Client: My target is a transcriptional activator from Streptococcus, with this sequence: MNTLAEKFRLKRKELRLSQQTLAEGICEQSQISKIERGHFIPSADLLFKLSQRLEVPLDYFFNEQIEIKSNLSNFKQLSARLLDDRNYDNLEYIYRIEIERSTFLTLEDRTYLEWIKAIIDFYQYDSKCEAISSLENILDLFGI

The starting design is a 65-residue minibinder: SEAKELIKAMVKAMIEIIEDGKKDGKEELKKDVEKKYEEAMKKIKNEEIKEKIKQLYELFLFFLQ

Folding the sequences together gives this model.
Amino acid sequence: MNTLAEKFRLKRKELRLSQQTLAEGICEQSQISKIERGHFIPSADLLFKLSQRLEVPLDYFFNEQIEIKSNLSNFKQLSARLLDDRNYDNLEYIYRIEIERSTFLTLEDRTYLEWIKAIIDFYQYDSKCEAISSLENILDLFGI
Amino acid sequence: SEAKELIKAMVKAMIEIIEDGKKDGKEELKKDVEKKYEEAMKKIKNEEIKEKIKQLYELFLFFLQ
């Protein structure tokens, strides 16, 4: 119980979501609070919906703790240098590697990757439609 | 949330610039986004989130060049 509650709270905080934001459209904020205090065991349906918003597979809450750290700091440093150099070929190369290996990124870091994709599509490929599609994906990530 | 409003504003501004190509409204879009960025940075207390939002804002500024 505390293990599920602890994993739930830590993942929510990792994604920088308030309890109210996590609950929106799924349940009452008070239910999130009870889950995180270990006072309520959510139904499978409720936990599935919350796991989708928390961007983890359902079994994340029931397996031994595996800390999956979002680490785009090296990618962000490299991409910034490649952007300064207008080196879109190498930017695309490291982007492809990063999206293949990245899992459980925060919303902000997923947004960074979509932004990089839009830049590549617009400047490297002259593809307005693909660049706009990547930018619209960002709005979808935030439910806009 | 202020971060959500900022991201929305940046995305919509970038789409508008892409659709218009070169245009005179870039500076107005930049000023609107900058105002929202400054407001968001005043309200966000978590330094990790602030850094991530700053990194997104830097990508937005790159696109305006």
């Amino acid at each position: 119980m505390n293990t599920l509650a602890e994993k739930f709270r830590l993942k929510r905080k990792e994604l920088r979501l308030s309890q109210q934001t996590l609950a929106e459209g799924i349940c009452e904020q008070s239910q999130i609070s009870k889950i995180e205090r270990g006072h309520f065991i959510p139904s499978a349906d409720l936990l599935f919906k919350l796991s989708q918003r928390l961007e983890v597979p359902l079994d994340y809450f029931f397996n031994e703790q595996i800390e999956i750290k979002s680490n785009l700091s090296n990618f962000k440093q490299l991409s910034a240098r490649l952007l300064d150099d207008r080196n879109y070929d190498n930017l695309e190369y490291i982007y492809r590697i990063e999206i293949e290996r990245s899992t459980f990124l925060t919303l902000e870091d997923r947004t960074y990757l979509e932004w990089i994709k839009a830049i590549i599509d617009f400047y490297q490929y002259d593809s307005k439609c693909e660049a706009i599609s990547s930018l619209e994906n960002i709005l979808d990530l935030f439910g806009i | 949330s202020e971060a959500k409003e900022l991201i929305k504003a940046m995305v919509k501004a970038m789409i508008e610039i892409i659709e218009d190509g070169k245009k005179d409204g870039k500076e107005e879009l930049k000023k609107d986004v900058e105002k929202k960025y400054e407001e968001a940075m005043k309200k966000i207390k978590n330094e990790e989130i602030k850094e991530k939002i700053k990194q997104l804002y830097e990508l937005f500024l790159f696109f305006l060049q």

How does it sit on the target?

Consultant: Every structure and outcome here is a prediction from a modelled interface, not a measurement. Residues numbered above 65 are the target's, and lower ones are the binder's unless I say otherwise.

Helix 1 lays I7, V11, M14, I15 and I18 along a hydrophobic stretch that includes the target's I132, L135 and F142. Helix 3 sets L56, L59, F62 and F63 along the target helix running from T111 to Y123. Both binder helices touch W115, and polar contacts line the edges.

Client: Call the best design so far the parent. The first step is I7->L, where the isoleucine rests on the target's F142. What happens?

Consultant: The edit is predicted to be damaging, so I7 stays. Leucine keeps F142 and adds I138, so the contacts don't explain the loss.

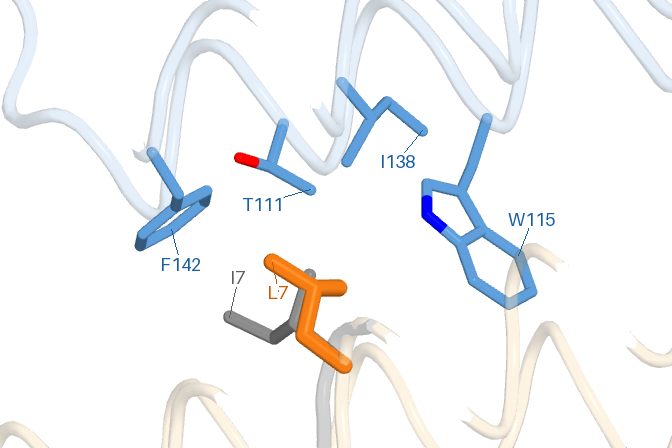
I7->L near T111, W115, I138 and F142, with the old side chain gray, the new one orange and target residues blue. The close-ups each come from a single predicted structure, whose polar contacts are dashed; the text follows the consensus of the predictions, so the two can differ.

Client: What about K4->E + I15->K + L59->A? K4 touches I144 and hydrogen-bonds to the F142 backbone, I15 meets I132 and L135, and L59 lies against Y112, W115 and I116.

Consultant: Together they are predicted to be damaging. E4 and A59 only graze the target, while K15 gives up I132 and forms a salt bridge with E136. Lost packing probably outweighs the new charge pair, though no single edit can be blamed.

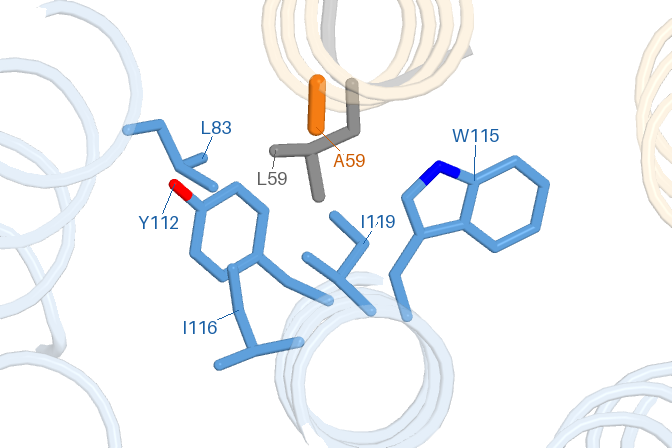
L59->A with the target's Y112, W115, I116 and I119.

Client: And L56->N? That leucine sits against T111 and Y112.

Consultant: This is predicted to be advantageous, and it becomes the parent. N56 hydrogen-bonds to T111, W115 and the backbone of E108. Nearby, L59 gains I119 and F63 gains W115 and A118, though V11 loses W115. The small amide likely satisfies polar groups that leucine could only cover.

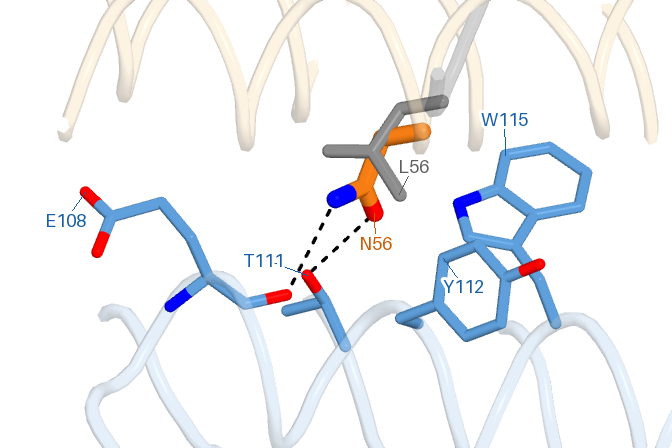
L56->N among the target's E108, T111, Y112 and W115.

Client: Next is N46->L + E48->R + N56->V. N46, in a loop, has no lasting target contact, E48 lies near the like-charged target E14, and N56 makes those hydrogen bonds.

Consultant: The set is predicted to be tolerated, with no real gain, so the parent stands. L46 touches target R53, while R48 touches target L15 and pairs with target E55. V56 trades the hydrogen bonds for packing against T111, Y112 and W115. Gains outside the main site may offset that trade.

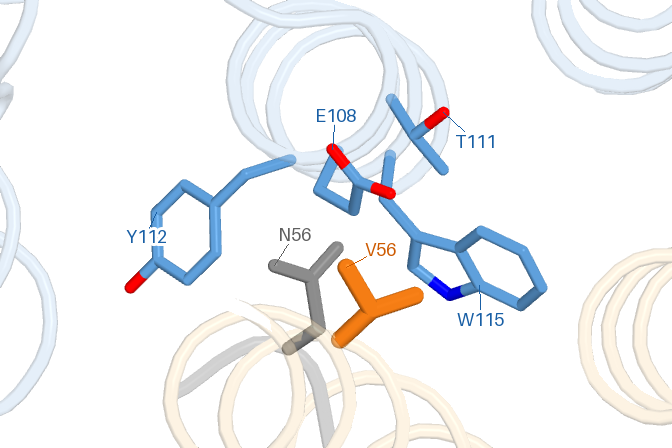
N56->V beside the target's E108, T111, Y112 and W115.

Client: How does N46->S + K52->F + F62->Q fare? K52 hydrogen-bonds to T106, touches E108 and forms a salt bridge with D109. F62 lies among L83, R86, Y88, I119 and Y123.

Consultant: It is predicted to be tolerated, about level with the parent, and isn't kept. S46 stays clear of the target, F52 meets E108, T111 and F142, and Q62 touches L83 and hydrogen-bonds to D84. New contacts seem to balance those given up.

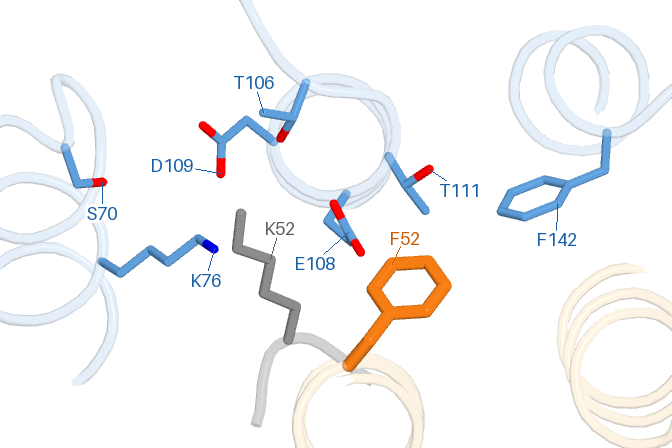
K52->F with the target's T106, E108, D109, T111 and F142.

Client: Then M14->R + F60->W + F62->I? M14 touches W115 and L135, F60 leans on W115, and F62 has that broad patch around L83.

Consultant: These too are predicted to be tolerated, without displacing the parent. R14 and W60 keep the old partners, while I62 merely brushes L83. That suggests the ring at 62 is dispensable despite its many neighbours.

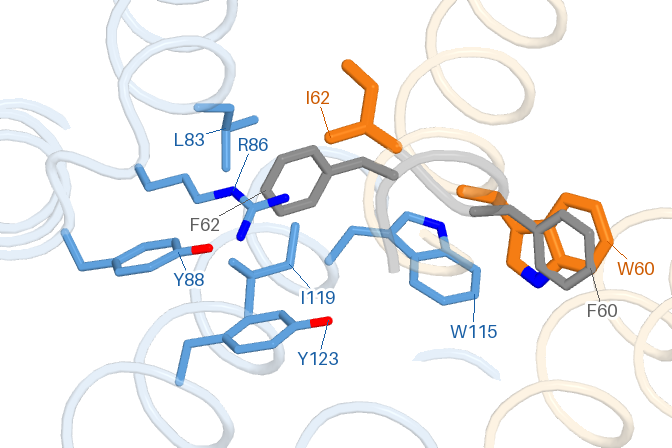
F62->I and F60->W near the target's L83, R86, Y88, W115 and Y123.

Client: Consider M10->R + I15->W + L59->V. M10 rests on W115, I15 on I132 and L135, and L59 on Y112, W115, I116 and I119.

Consultant: That is predicted to be severely damaging. The binder has no reliable placement, so there are no new contacts to read. A charge beside W115, extra bulk at 15 or a shorter, branched residue at 59 could each disturb the hydrophobic face.

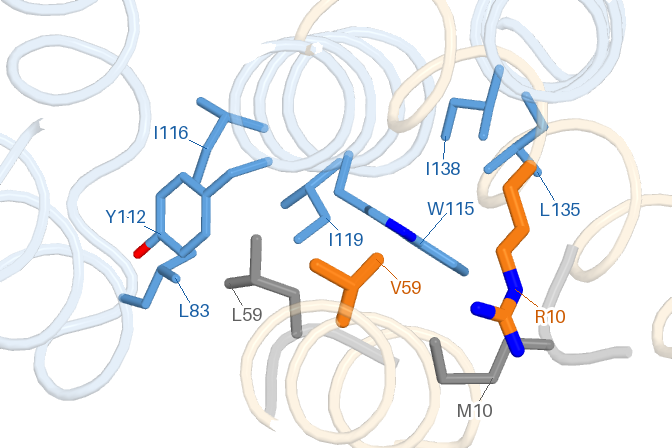
L59->V and M10->R overlaid on the parent's pose, near the target's Y112, W115, I119 and L135.

Client: What does L6->I do? L6 is in helix 1 and makes no persistent contact with the target.

Consultant: It is predicted to be damaging. I6 doesn't engage the target either, and V11 regains W115, so the contacts offer no explanation. Isoleucine branches close to the backbone and may suit the binder's own helix less well.

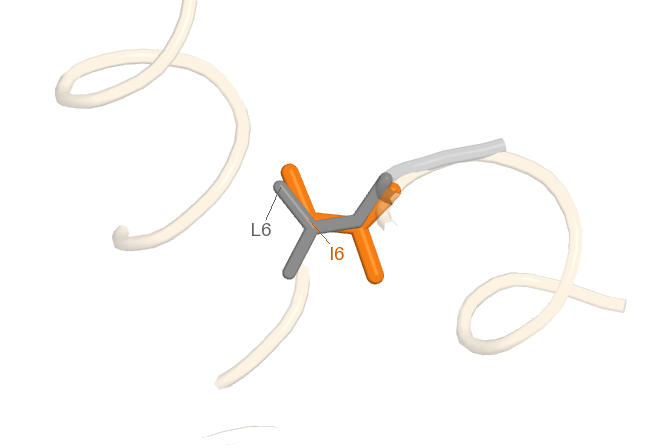
L6->I, with no target residue near enough to draw.

Client: And I18->K + N56->H + F62->S? I18 meets F122, K128 and I132, N56 bonds to E108, T111 and W115, and F62 covers the L83 patch.

Consultant: The combination is predicted to be strongly damaging, and no trustworthy pose emerges. Lysine would bring a positive charge near the target's K128, and histidine may not reproduce the amide's bonds, but the causes can't be separated.

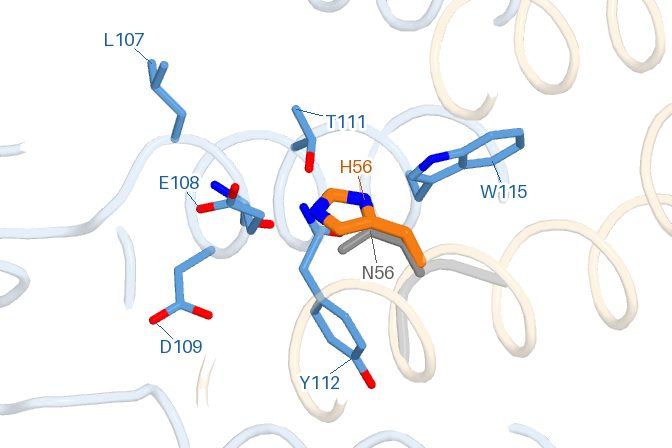
N56->H overlaid on the parent's pose, with the target's E108, T111, Y112 and W115.

Client: How about Q55->E? The glutamine hydrogen-bonds to K76 and touches Y112.

Consultant: It is predicted to be tolerated but no better, so Q55 remains. The binder's E55 keeps both neighbours and forms a salt bridge with K76, yet it also sits near D109. Attraction and repulsion plausibly cancel.

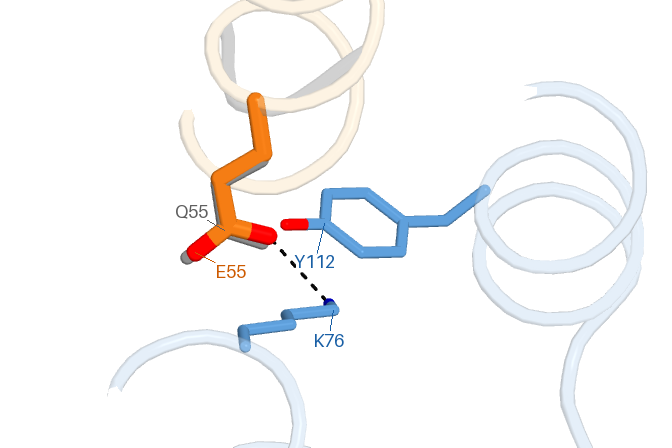
Q55->E beside the target's K76 and Y112.

Client: What of L59->A alone? The leucine reaches Y112, W115, I116 and I119.

Consultant: By itself, that edit is predicted to be damaging. Alanine still touches Y112 and W115 but loses both isoleucines, probably leaving a hydrophobic hollow underfilled.

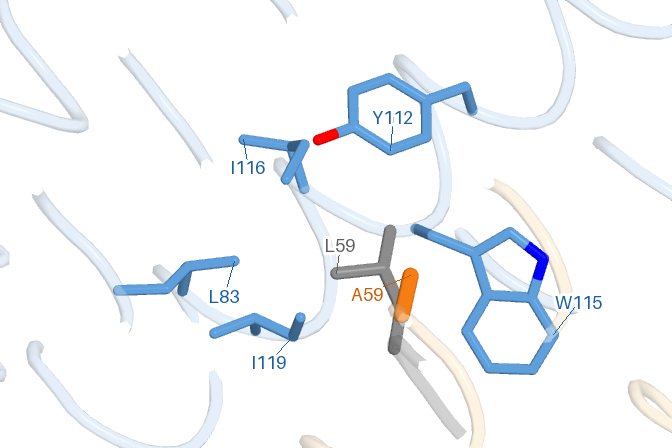
L59->A facing the target's Y112, W115, I116 and I119.

Client: And F63->Y? F63 nestles among W115, A118, I119, F122 and Y123, with a backbone hydrogen bond to Y123.

Consultant: This one is predicted to be severely damaging. Tyrosine keeps those neighbours and even adds hydrogen bonds to the backbone of A118 and I119, so the contacts alone don't account for it. My inference is that burying a hydroxyl in a snug, nonpolar pocket costs more than those bonds return.

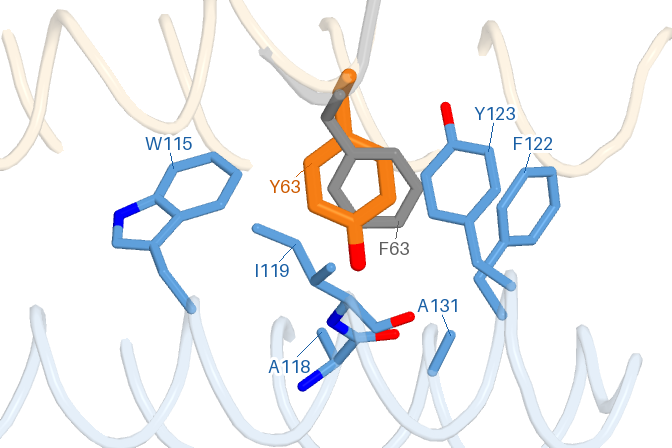
F63->Y among the target's W115, A118, I119, F122 and Y123.

Client: Now take K4->F + K8->Y + F63->D. K4 touches F142, K8 touches I144, and F63 occupies that pocket.

Consultant: The step is predicted to be heavily damaging, and the binder can't be placed with confidence. Aspartate in a hydrophobic pocket is the natural suspect, given the tyrosine result, although the other edits may contribute.

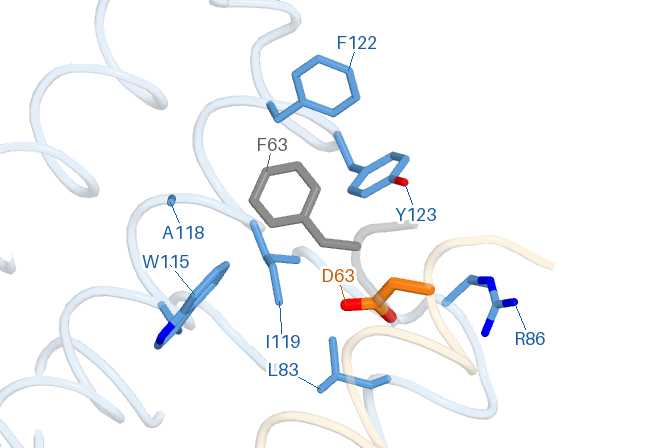
F63->D overlaid on the parent's pose, near the target's W115, A118, I119, F122 and Y123.

Client: What happens with L59->W, replacing the leucine that spans Y112, W115, I116 and I119?

Consultant: It is predicted to be strongly damaging. W59 contacts T111, Y112 and W115 but neither isoleucine, and the binder shifts. K4 loses F142, M10 loses W115, and K52 loses its bond to T106. The double ring seems too large for the space that leucine fills.

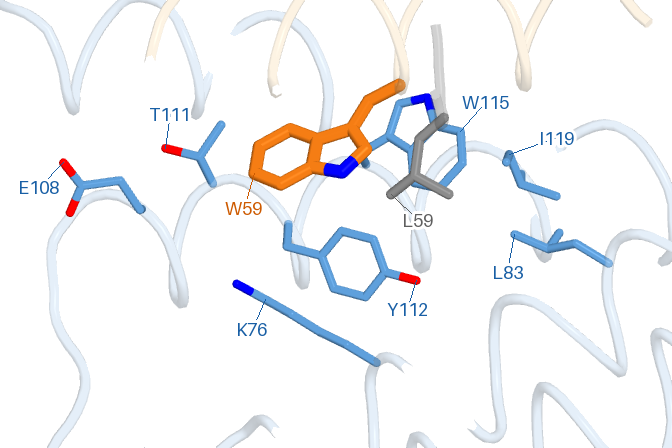
L59->W with the target's T111, Y112, W115 and I119.

Client: Then K8->L + E48->R + L59->A? K8 rests on I144, E48 is near target E14, and L59 sits in its hollow beside W115.

Consultant: That is predicted to be damaging. L8 spreads over L139, F142 and I144, R48 finds no stable partner, and A59 again loses I116 and I119. The outcome resembles L59->A alone, so extra packing at 8 apparently doesn't compensate.

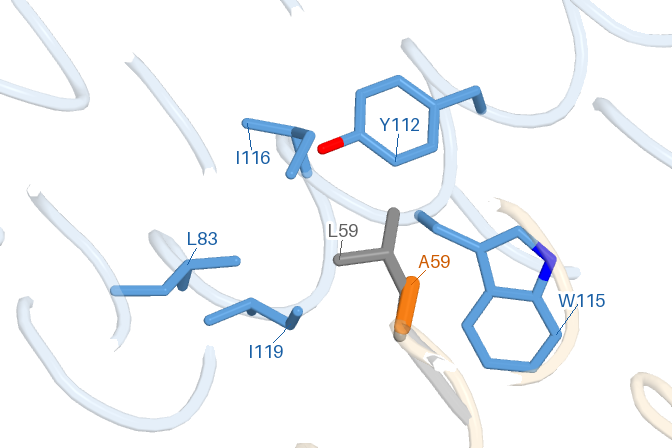
L59->A near the target's L83, Y112, W115, I116 and I119.

Client: How does K52->N + N56->Y + L59->A do? K52 engages T106, E108 and D109, N56 bonds to E108, T111 and W115, and L59 fills the same hollow.

Consultant: These are predicted to be severely damaging. N52 keeps only E108. Y56 retains the bond to the E108 backbone and lies against T111, Y112 and W115, while A59 scarcely reaches I119. F60 also loses W115, and F62 loses Y123. The drop exceeds that of L59->A alone, perhaps because tyrosine props helix 3 away from the target.

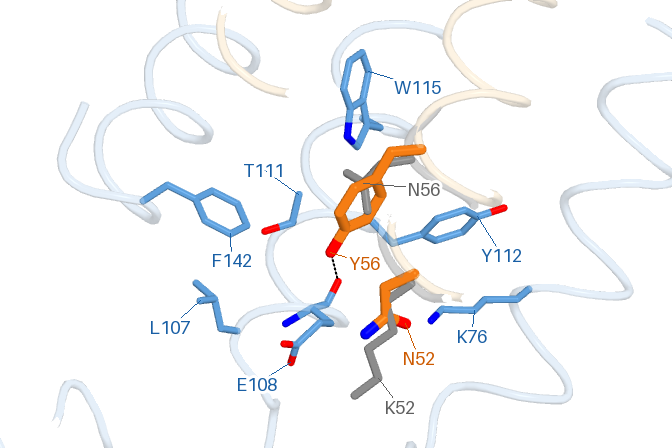
N56->Y and K52->N beside the target's E108, T111, Y112 and W115.

Client: And M14->A + K52->F + F62->Q? M14 touches W115 and L135, K52 has its contacts around D109, and F62 covers the L83 patch.

Consultant: This is predicted to be advantageous, and all three edits are carried forward. A14 keeps W115, F52 meets E108, T111 and F142, and Q62 touches L83 and I119, with a backbone hydrogen bond to Y123. V11 regains W115, although N56 loses its E108 bond and L59 loses I116 and I119.

The same edits at 52 and 62 are neutral alongside N46->S, which points to M14->A helping in this setting, perhaps by letting helix 1 settle differently. Since it never appears alone, the credit stays with the combination.

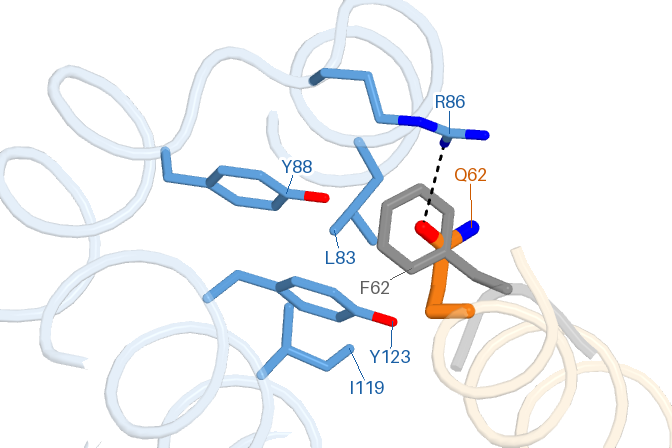
F62->Q with the target's L83, R86, Y88, I119 and Y123.

Client: Which design comes out best overall?

Consultant: The one carrying M14->A + K52->F + L56->N + F62->Q, which has a confidently modelled interface and is predicted to be far better than the start: SEAKELIKAMVKAAIEIIEDGKKDGKEELKKDVEKKYEEAMKKIKNEEIKEFIKQNYELFLQFLQ

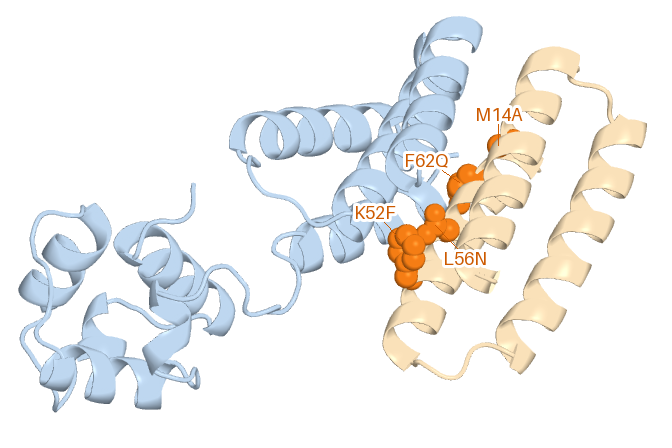
The whole final complex, with the target pale blue, the binder pale orange and side chains that differ from the start as orange spheres.

Client: So what does this target want from a binder?

Consultant: The predictions favor two largely hydrophobic helices gathered around the target's W115. On helix 3, they favor phenylalanine at 63 for the pocket by A118 and F122, and leucine at 59, where alanine seems too small and tryptophan too large. At 56 they favor a compact hydrogen-bonding residue, asparagine, though valine is tolerated alongside other edits.

On helix 1, they favor keeping I7, M10, V11, I15 and I18 against the surface formed by W115, I132, L135 and F142, although only position 7 is probed alone and V11 is never varied. Positions 52, 55 and 62 allow more freedom, and the preferred combination is a small residue at 14, an aromatic at 52 and glutamine at 62.

They disfavor polar groups at 63, resizing 59, and even the isomer swaps at 6 and 7. Charges at 10, 15 and 18 are suspect, though seen only in combinations. Throughout, they appear to reward a side chain's fit more than an extra hydrogen bond or salt bridge.